# Editing a minibinder against a HutD family protein

The target is a HutD family protein from Rhodobacterales.

Target sequence: MRFDAAEIRPAPWKNGGGTTRELAVGQDVSGQIWRLSLAEIAREGPFSSFAGQWRIHTIISGQGLRLMGTEETLEALPLAPLEFDGGIALDAQFIEGPCRAVNLIYDPRHLAATAEVRNGSLRAQRGDLVFVIRGALTLGGKNFVAGQGAAVEAPARAEVEGTVLHFEIRVPPKET

Starting binder sequence: LTKAEILKLYNRLKVDFAEFKIAAAAKIKRLKESGKYTDAEIAKTQARHGIRHKQFQGQLAQWERLLSE

Predicted complex (target, then binder):
Amino acid sequence: MRFDAAEIRPAPWKNGGGTTRELAVGQDVSGQIWRLSLAEIAREGPFSSFAGQWRIHTIISGQGLRLMGTEETLEALPLAPLEFDGGIALDAQFIEGPCRAVNLIYDPRHLAATAEVRNGSLRAQRGDLVFVIRGALTLGGKNFVAGQGAAVEAPARAEVEGTVLHFEIRVPPKET
Amino acid sequence: LTKAEILKLYNRLKVDFAEFKIAAAAKIKRLKESGKYTDAEIAKTQARHGIRHKQFQGQLAQWERLLSE
Repeated sequence: MRFDAAEIRPAPWKNGGGTTRELAVGQDVSGQIWRLSLAEIAREGPFSSFAGQWRIHTIISGQGLRLMGTEETLEALPLAPLEFDGGIALDAQFIEGPCRAVNLIYDPRHLAATAEVRNGSLRAQRGDLVFVIRGALTLGGKNFVAGQGAAVEAPARAEVEGTVLHFEIRVPPKET
Repeated sequence: LTKAEILKLYNRLKVDFAEFKIAAAAKIKRLKESGKYTDAEIAKTQARHGIRHKQFQGQLAQWERLLSE
């Protein structure tokens, strides 16, 4: 399933500090199991929290964020995915100016996910996600440019002429 | 970002990770020596340190990969 950020209307945050585009949603028989979004982070302030969910936050433009919590400070740094408990309360400060970020939000009880930023060719499996940060991607005979991506429908080699964010998504077998 | 910019960020994060490991160990020692905290409370702090440790490792590994590509 293909998506293009340019075709999606950004939704303003209530506090006016940025916008979010919902790029894709993954579902199974139990309902929604993950969602992928692109955020424009225009002002410092509180991050939304998502109790019971895990978050992979990847800065794709800008210099990054300092994420201030009660017990620790995290840094979301350029092209370096950051995984954390989505339920913790965090306040974002700019390291140096506004950022754009791709977020994968999911329930870790239903799936496991990892993220990697790649400049070279990669192998994509069914259920993986790809997002083009810069340049171009060829996957399964289809071409993608910056701001575009897909949920992968069949195993394929992806040819990368730029920078791509790749999520591996694994649904573990049910324990019985 | 250029490779030179990534390398600068990478080298700084290596220093931050080294400092984190020292500070984390020192905090656990202080909590134990204070006598104010249960084993369970100390283990909760250690678990948070473990998560941060994995986060540092993941970001460093990501930039190592980009620098090699």

All structures here are computed, and the effect of each edit is inferred from those models rather than measured.

1. In the starting design, which is the current lead, Q62 on the binder's second helix rests against the target's A80, P81 and V117 and hydrogen bonds to the backbone of V117. What does Q62K do? Prediction: The edit is computed to be highly unfavorable. The model finds no reliable placement for the binder, so there are no new contacts to inspect. Lysine is longer than glutamine and positively charged, and it probably fits poorly among these small and nonpolar target residues.

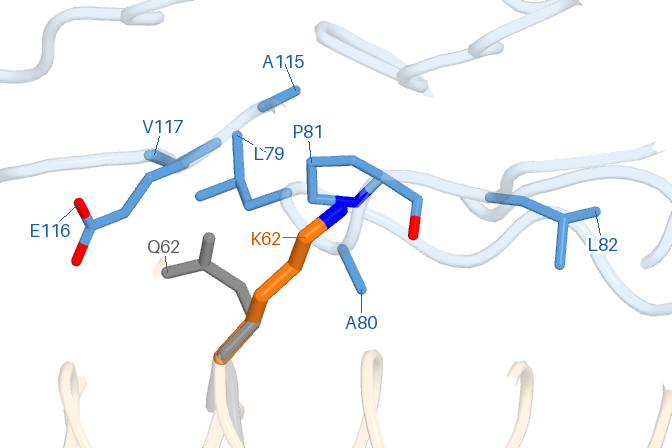
Q62K laid onto the earlier pose near target A80, P81 and V117, with the old side chain gray, the new one orange and target residues blue. These views use one predicted model apiece and draw its polar contacts as dashes; the text follows the consensus of the predictions, so the two can differ.

2. Next along that helix, W63 lies against the target's L77 and A80 and donates a hydrogen bond to the backbone of P78. How does W63I compare with the current lead? Prediction: Predicted affinity is lower. I63 still touches A80 but loses L77 and the bond to P78, while the binder's L66 loses contact with target V117. A salt bridge appears between binder K27 and target E71 without making up the difference. Isoleucine likely lacks both the reach and the hydrogen bond donor that suit this target loop.

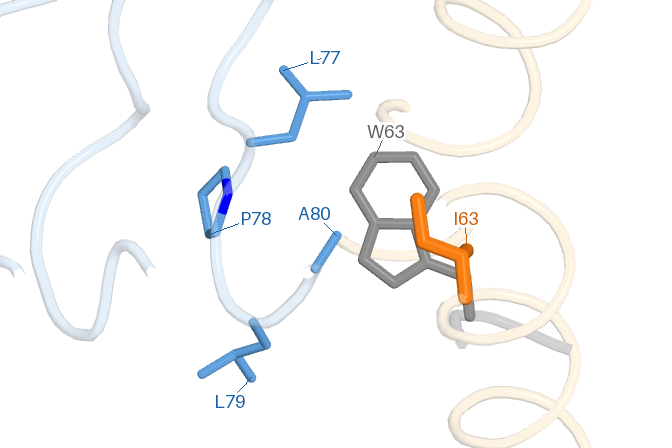
W63I beside target L77, P78, L79 and A80.

3. The edit W63E puts an acid in place of the same tryptophan, which contacts target L77, P78 and A80. What follows? Prediction: The result is a large predicted loss, and the complex can no longer be modelled with confidence. A charged glutamate is a poor partner for nonpolar side chains and cannot ordinarily donate a hydrogen bond to a backbone carbonyl. Both shortcomings may contribute.

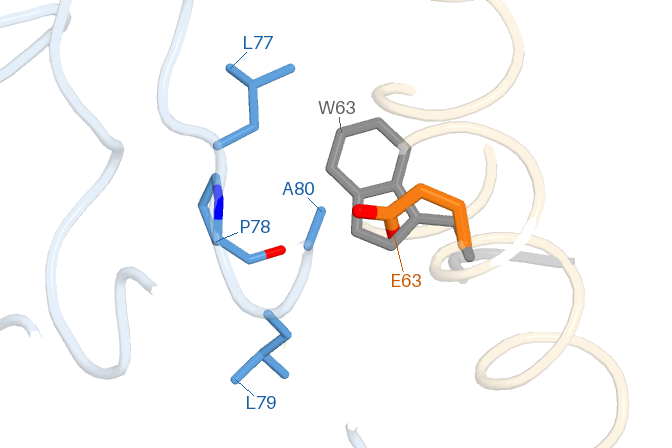
W63E laid onto the earlier pose, with target residues L77 through A80.

4. Near the end of the binder's second helix, L66 sits against the target's L79 and V117. What is the effect of L66V? Prediction: This candidate is expected to be a much weaker binder, and its position on the target is uncertain. Valine is shorter than leucine and branches right next to the backbone, so it may be unable to reach both nonpolar partners. It is also less suited to a helix.

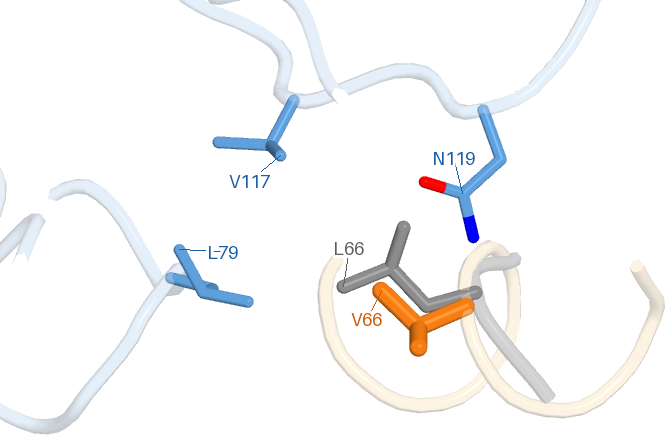
L66V superimposed on the earlier pose near target L79, V117 and N119.

5. L66I keeps the size of the binder leucine that touches target L79 and V117 but moves its branch point. How does it fare? Prediction: Predicted affinity is far lower, again with no dependable arrangement of the two chains. Since isoleucine and leucine have about the same volume, size alone cannot account for this. Valine and isoleucine both branch at the beta carbon, which suggests that leucine's shape or its preference for helices is what matters.

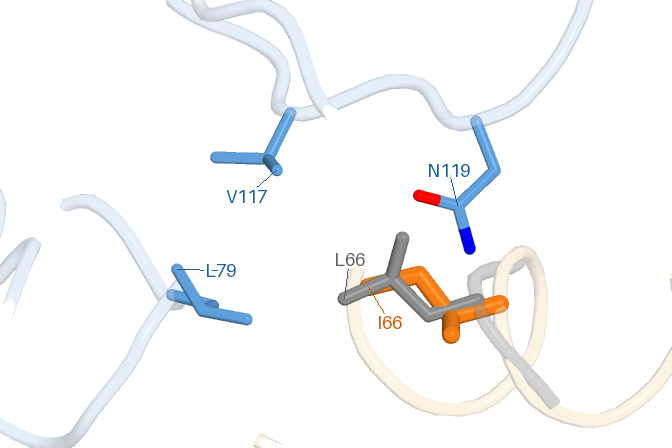
L66I superimposed on the earlier pose near target L79, V117 and N119.

6. On the binder's first helix, L9 leans on the target's P78. What happens with L9Y? Prediction: The edit brings a large predicted loss, leaving the model unsure how the proteins meet. Aromatic rings often sit well against proline, but tyrosine is bulkier than leucine and has a polar tip. It may crowd the target loop or the binder's own helices.

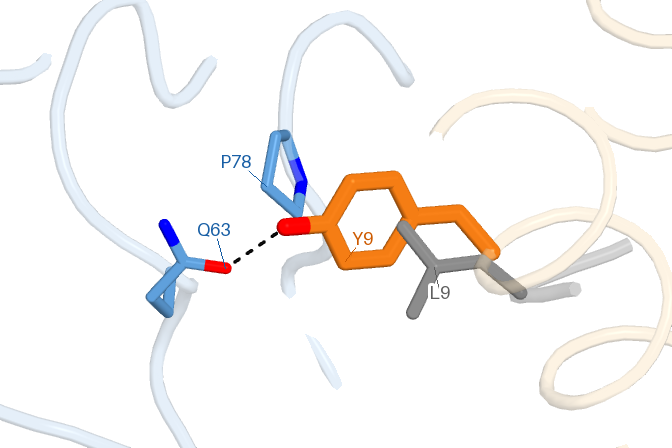
L9Y with the target's Q63 and P78.

7. One turn further along the binder, L13 makes a nonpolar contact with the target's L77. What does L13I do? Prediction: It is computed to be strongly unfavorable, and no trustworthy pose emerges. As at binder position 66, a seemingly mild exchange of isomers is costly. Branching close to the backbone could misplace the side chain against L77 or strain the helix.

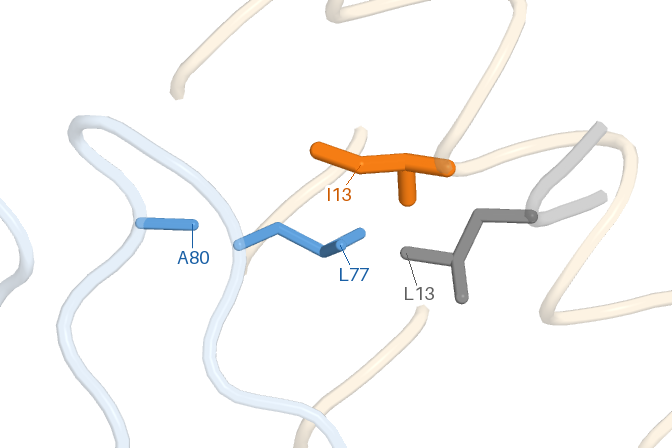
L13I near target L77 and A80.

8. R52, on the binder's second helix, lies against the target's L74. How does R52H compare? Prediction: A much weaker binder is expected, with no convincing placement on the target. Histidine is shorter and mostly uncharged, so it may give up both the contact with L74 and a general attraction to the nearby target glutamates E71, E72 and E75. This candidate cannot separate those explanations.

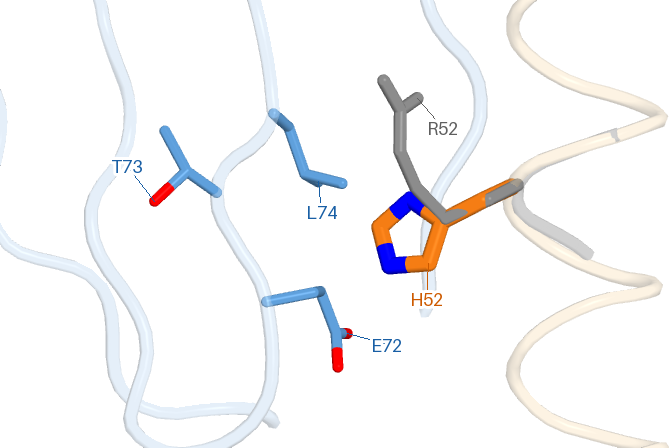
R52H laid onto the earlier pose beside target E72, T73 and L74.

9. F20, on the binder's first helix, has no consistent contact with the target. What comes of F20W? Prediction: The edit is computed to be favorable, and it is carried forward in the current lead. W20 makes no consistent target contact either, although the binder's L1 now touches target L79. The contacts do not really explain the gain. The larger ring might adjust how the binder's helices sit together.

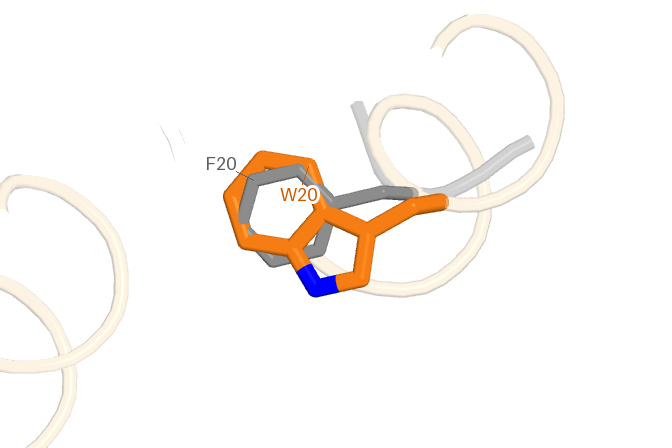
F20W, with no target residue near enough to be drawn.

10. With W20 in place, the binder's W63 still contacts target L77 and A80 and hydrogen bonds to the backbone of P78. What is the effect of W63Y? Prediction: Predicted affinity is higher, and Y63 joins W20 in the current lead. Tyrosine keeps the contacts with L77 and A80 and the bond to P78. Elsewhere, binder W20 gains a hydrogen bond to target E72, and binder R52 settles against that same glutamate. Unlike isoleucine and glutamate, both tryptophan and tyrosine offer an aromatic face together with a donor, which seems to be what this site favors. The smaller ring may let the binder seat itself better.

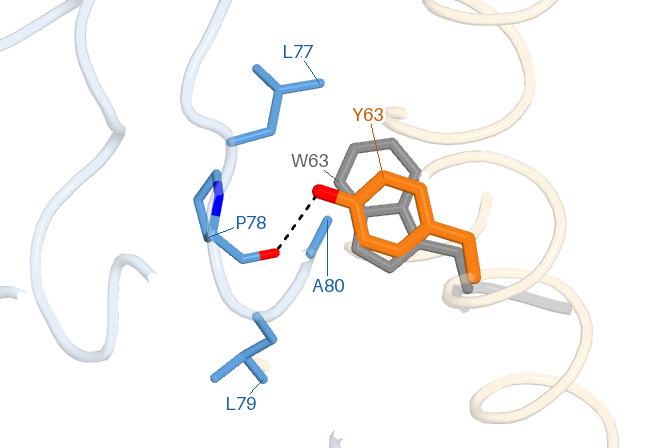
W63Y beside target L77, P78, L79 and A80.

11. Binder Q62 touches target A80, P81 and V117 and bonds to the V117 backbone. What does Q62S do to the current lead? Prediction: Predicted affinity is about the same, and the current lead stands. S62 keeps A80 and hydrogen bonds to the backbone of target L79 instead. Binder E69 gains a bond to the backbone of target G120, while binder W20 and R52 lose their contacts with target E72. The bond to V117 thus appears replaceable, which points to lysine's charge or length as the likelier problem in Q62K.

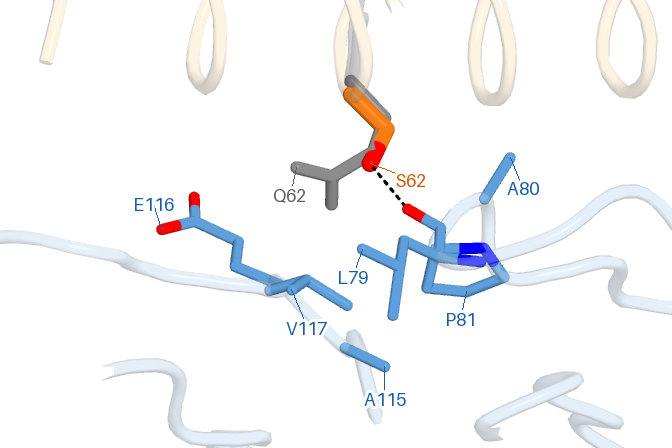
Q62S among target L79, A80, P81 and V117.

12. E5, early in the binder's first helix, makes no regular contact with the target. What happens when E5Q removes its charge? Prediction: The edit is computed to be roughly neutral and is not kept. Q5 also stays clear of the target, so the charge at this position probably matters little to the interface.

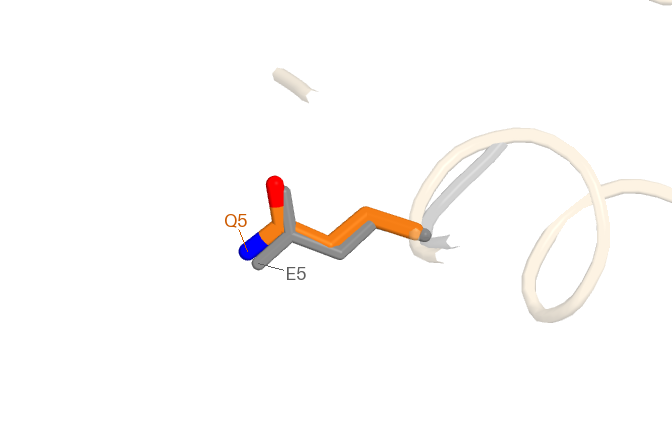
E5Q, with no target residue close enough to be shown.

13. On the binder's second helix, Q55 rests on the target's L82 and hydrogen bonds to the backbone of E83. How does Q55L fare? Prediction: This is a predicted loss. L55 touches target L74 as well as L82, and binder L66 picks up target R118, but leucine cannot bond to E83. Binder Q59 also loses its bond to the target's A80 backbone, and binder W20 and R52 let go of target E72. The added nonpolar contact apparently does not repay the lost backbone hydrogen bonds.

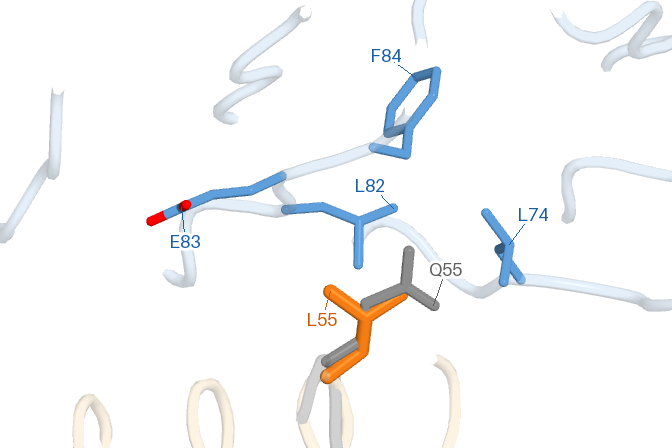
Q55L with target L74, L82, E83 and F84.

14. One turn along, the binder's Q59 hydrogen bonds to the backbone of target E75 and A80 and also rests against A80. What follows from Q59L? Prediction: Predicted affinity is far lower. L59 contacts target A80 and L82 but makes neither backbone bond, and the bond from binder W20 to target E72 disappears too. Glutamine's amide can both donate and accept, letting it bridge the two sides of this target loop. Leucine likely covers those polar backbone groups while leaving them without a partner.

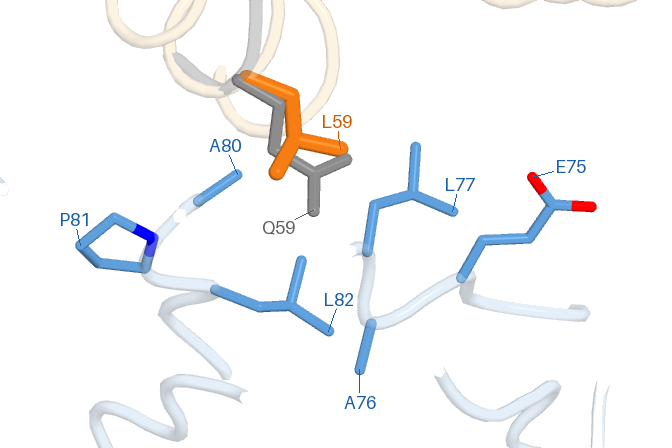
Q59L near target E75, A80 and L82.

15. The binder's last residue, E69, forms a salt bridge with target R118, touches N119 and bonds to its backbone. What does E69L do? Prediction: Little change in affinity is predicted, and the current lead stays. L69 has no lasting target contact. Binder R65 also parts from target R118, ending both a contact and a close approach of positive charges. That relief may offset the lost salt bridge, or interactions at an exposed chain end may simply be worth little.

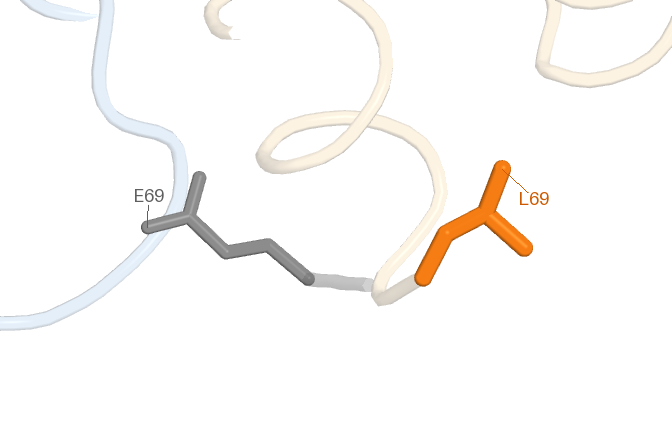
E69L with the old binder laid onto the new pose, and no target residue close enough to be drawn.

16. E69Y places an aromatic ring at the same binder position, where glutamate engages target R118 and N119. How does it compare? Prediction: This candidate is expected to bind about as well as the current lead and does not replace it. Y69 lies against target N119 and G120 and bonds to the G120 backbone. The salt bridge is gone, and binder R65 again moves off target R118. With glutamate, leucine and tyrosine faring alike, this position appears permissive.

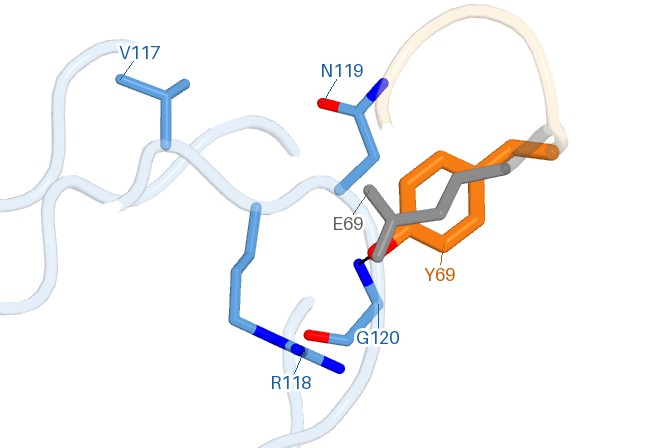
E69Y beside target V117, R118, N119 and G120.

17. H49, on the binder's second helix, only grazes the target's E72. What is the effect of H49T? Prediction: There is no clear predicted gain or loss, and the edit is not kept. T49 makes no regular target contact, and binder W20 loses its hydrogen bond to target E72. As with Q62S, that bond disappears at no evident cost, suggesting that it contributes little.

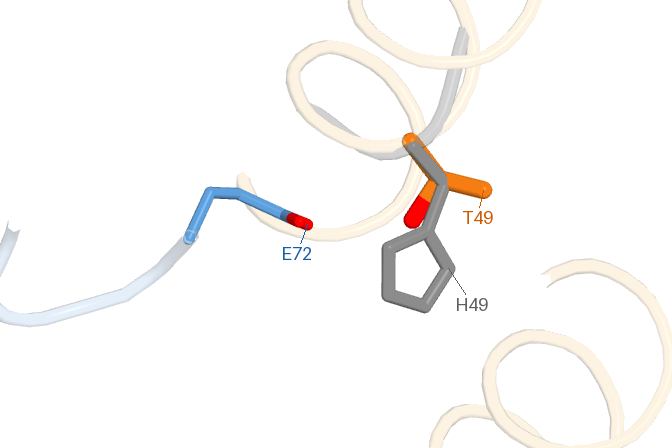
H49T near target E72.

The best design overall is candidate 10, which carries F20W and W63Y. Its interface is modelled with confidence, and it is expected to be a much stronger binder than the starting design.

Final binder sequence: LTKAEILKLYNRLKVDFAEWKIAAAAKIKRLKESGKYTDAEIAKTQARHGIRHKQFQGQLAQYERLLSE

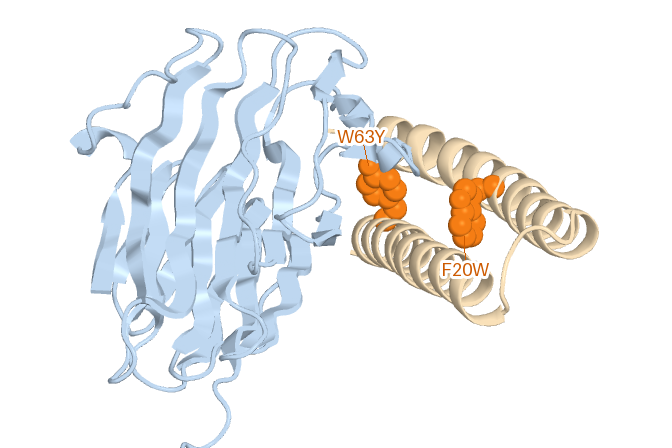
The final complex, with the target pale blue, the binder pale orange and the side chains that differ from the start as orange spheres.

The predictions favor a binder that combines nonpolar contact with backbone hydrogen bonds along the target's stretch from L74 to E83, and that also reaches V117. Binder position 63 does best with an aromatic donor facing target L77, P78 and A80, with tyrosine ahead of tryptophan. Glutamine is favored at binder positions 59 and 55, where it bonds to the target backbone at E75 and A80, and at E83, respectively. Leucine is favored at binder position 9 against target P78, at 13 against L77, and at 66 against L79 and V117. Arginine suits binder position 52, beside target E72 and L74. Position 62 accepts a neutral polar residue, either glutamine or serine, and tryptophan is preferred to phenylalanine at 20 for reasons that remain unclear.

In the binder, the predictions argue against beta-branched replacements at 13 and 66, tyrosine at 9, histidine at 52, leucine at 55 or 59, lysine at 62, and isoleucine or glutamate at 63. Binder positions 5, 49 and 69 tolerate the edits tried and look like the safest places to vary.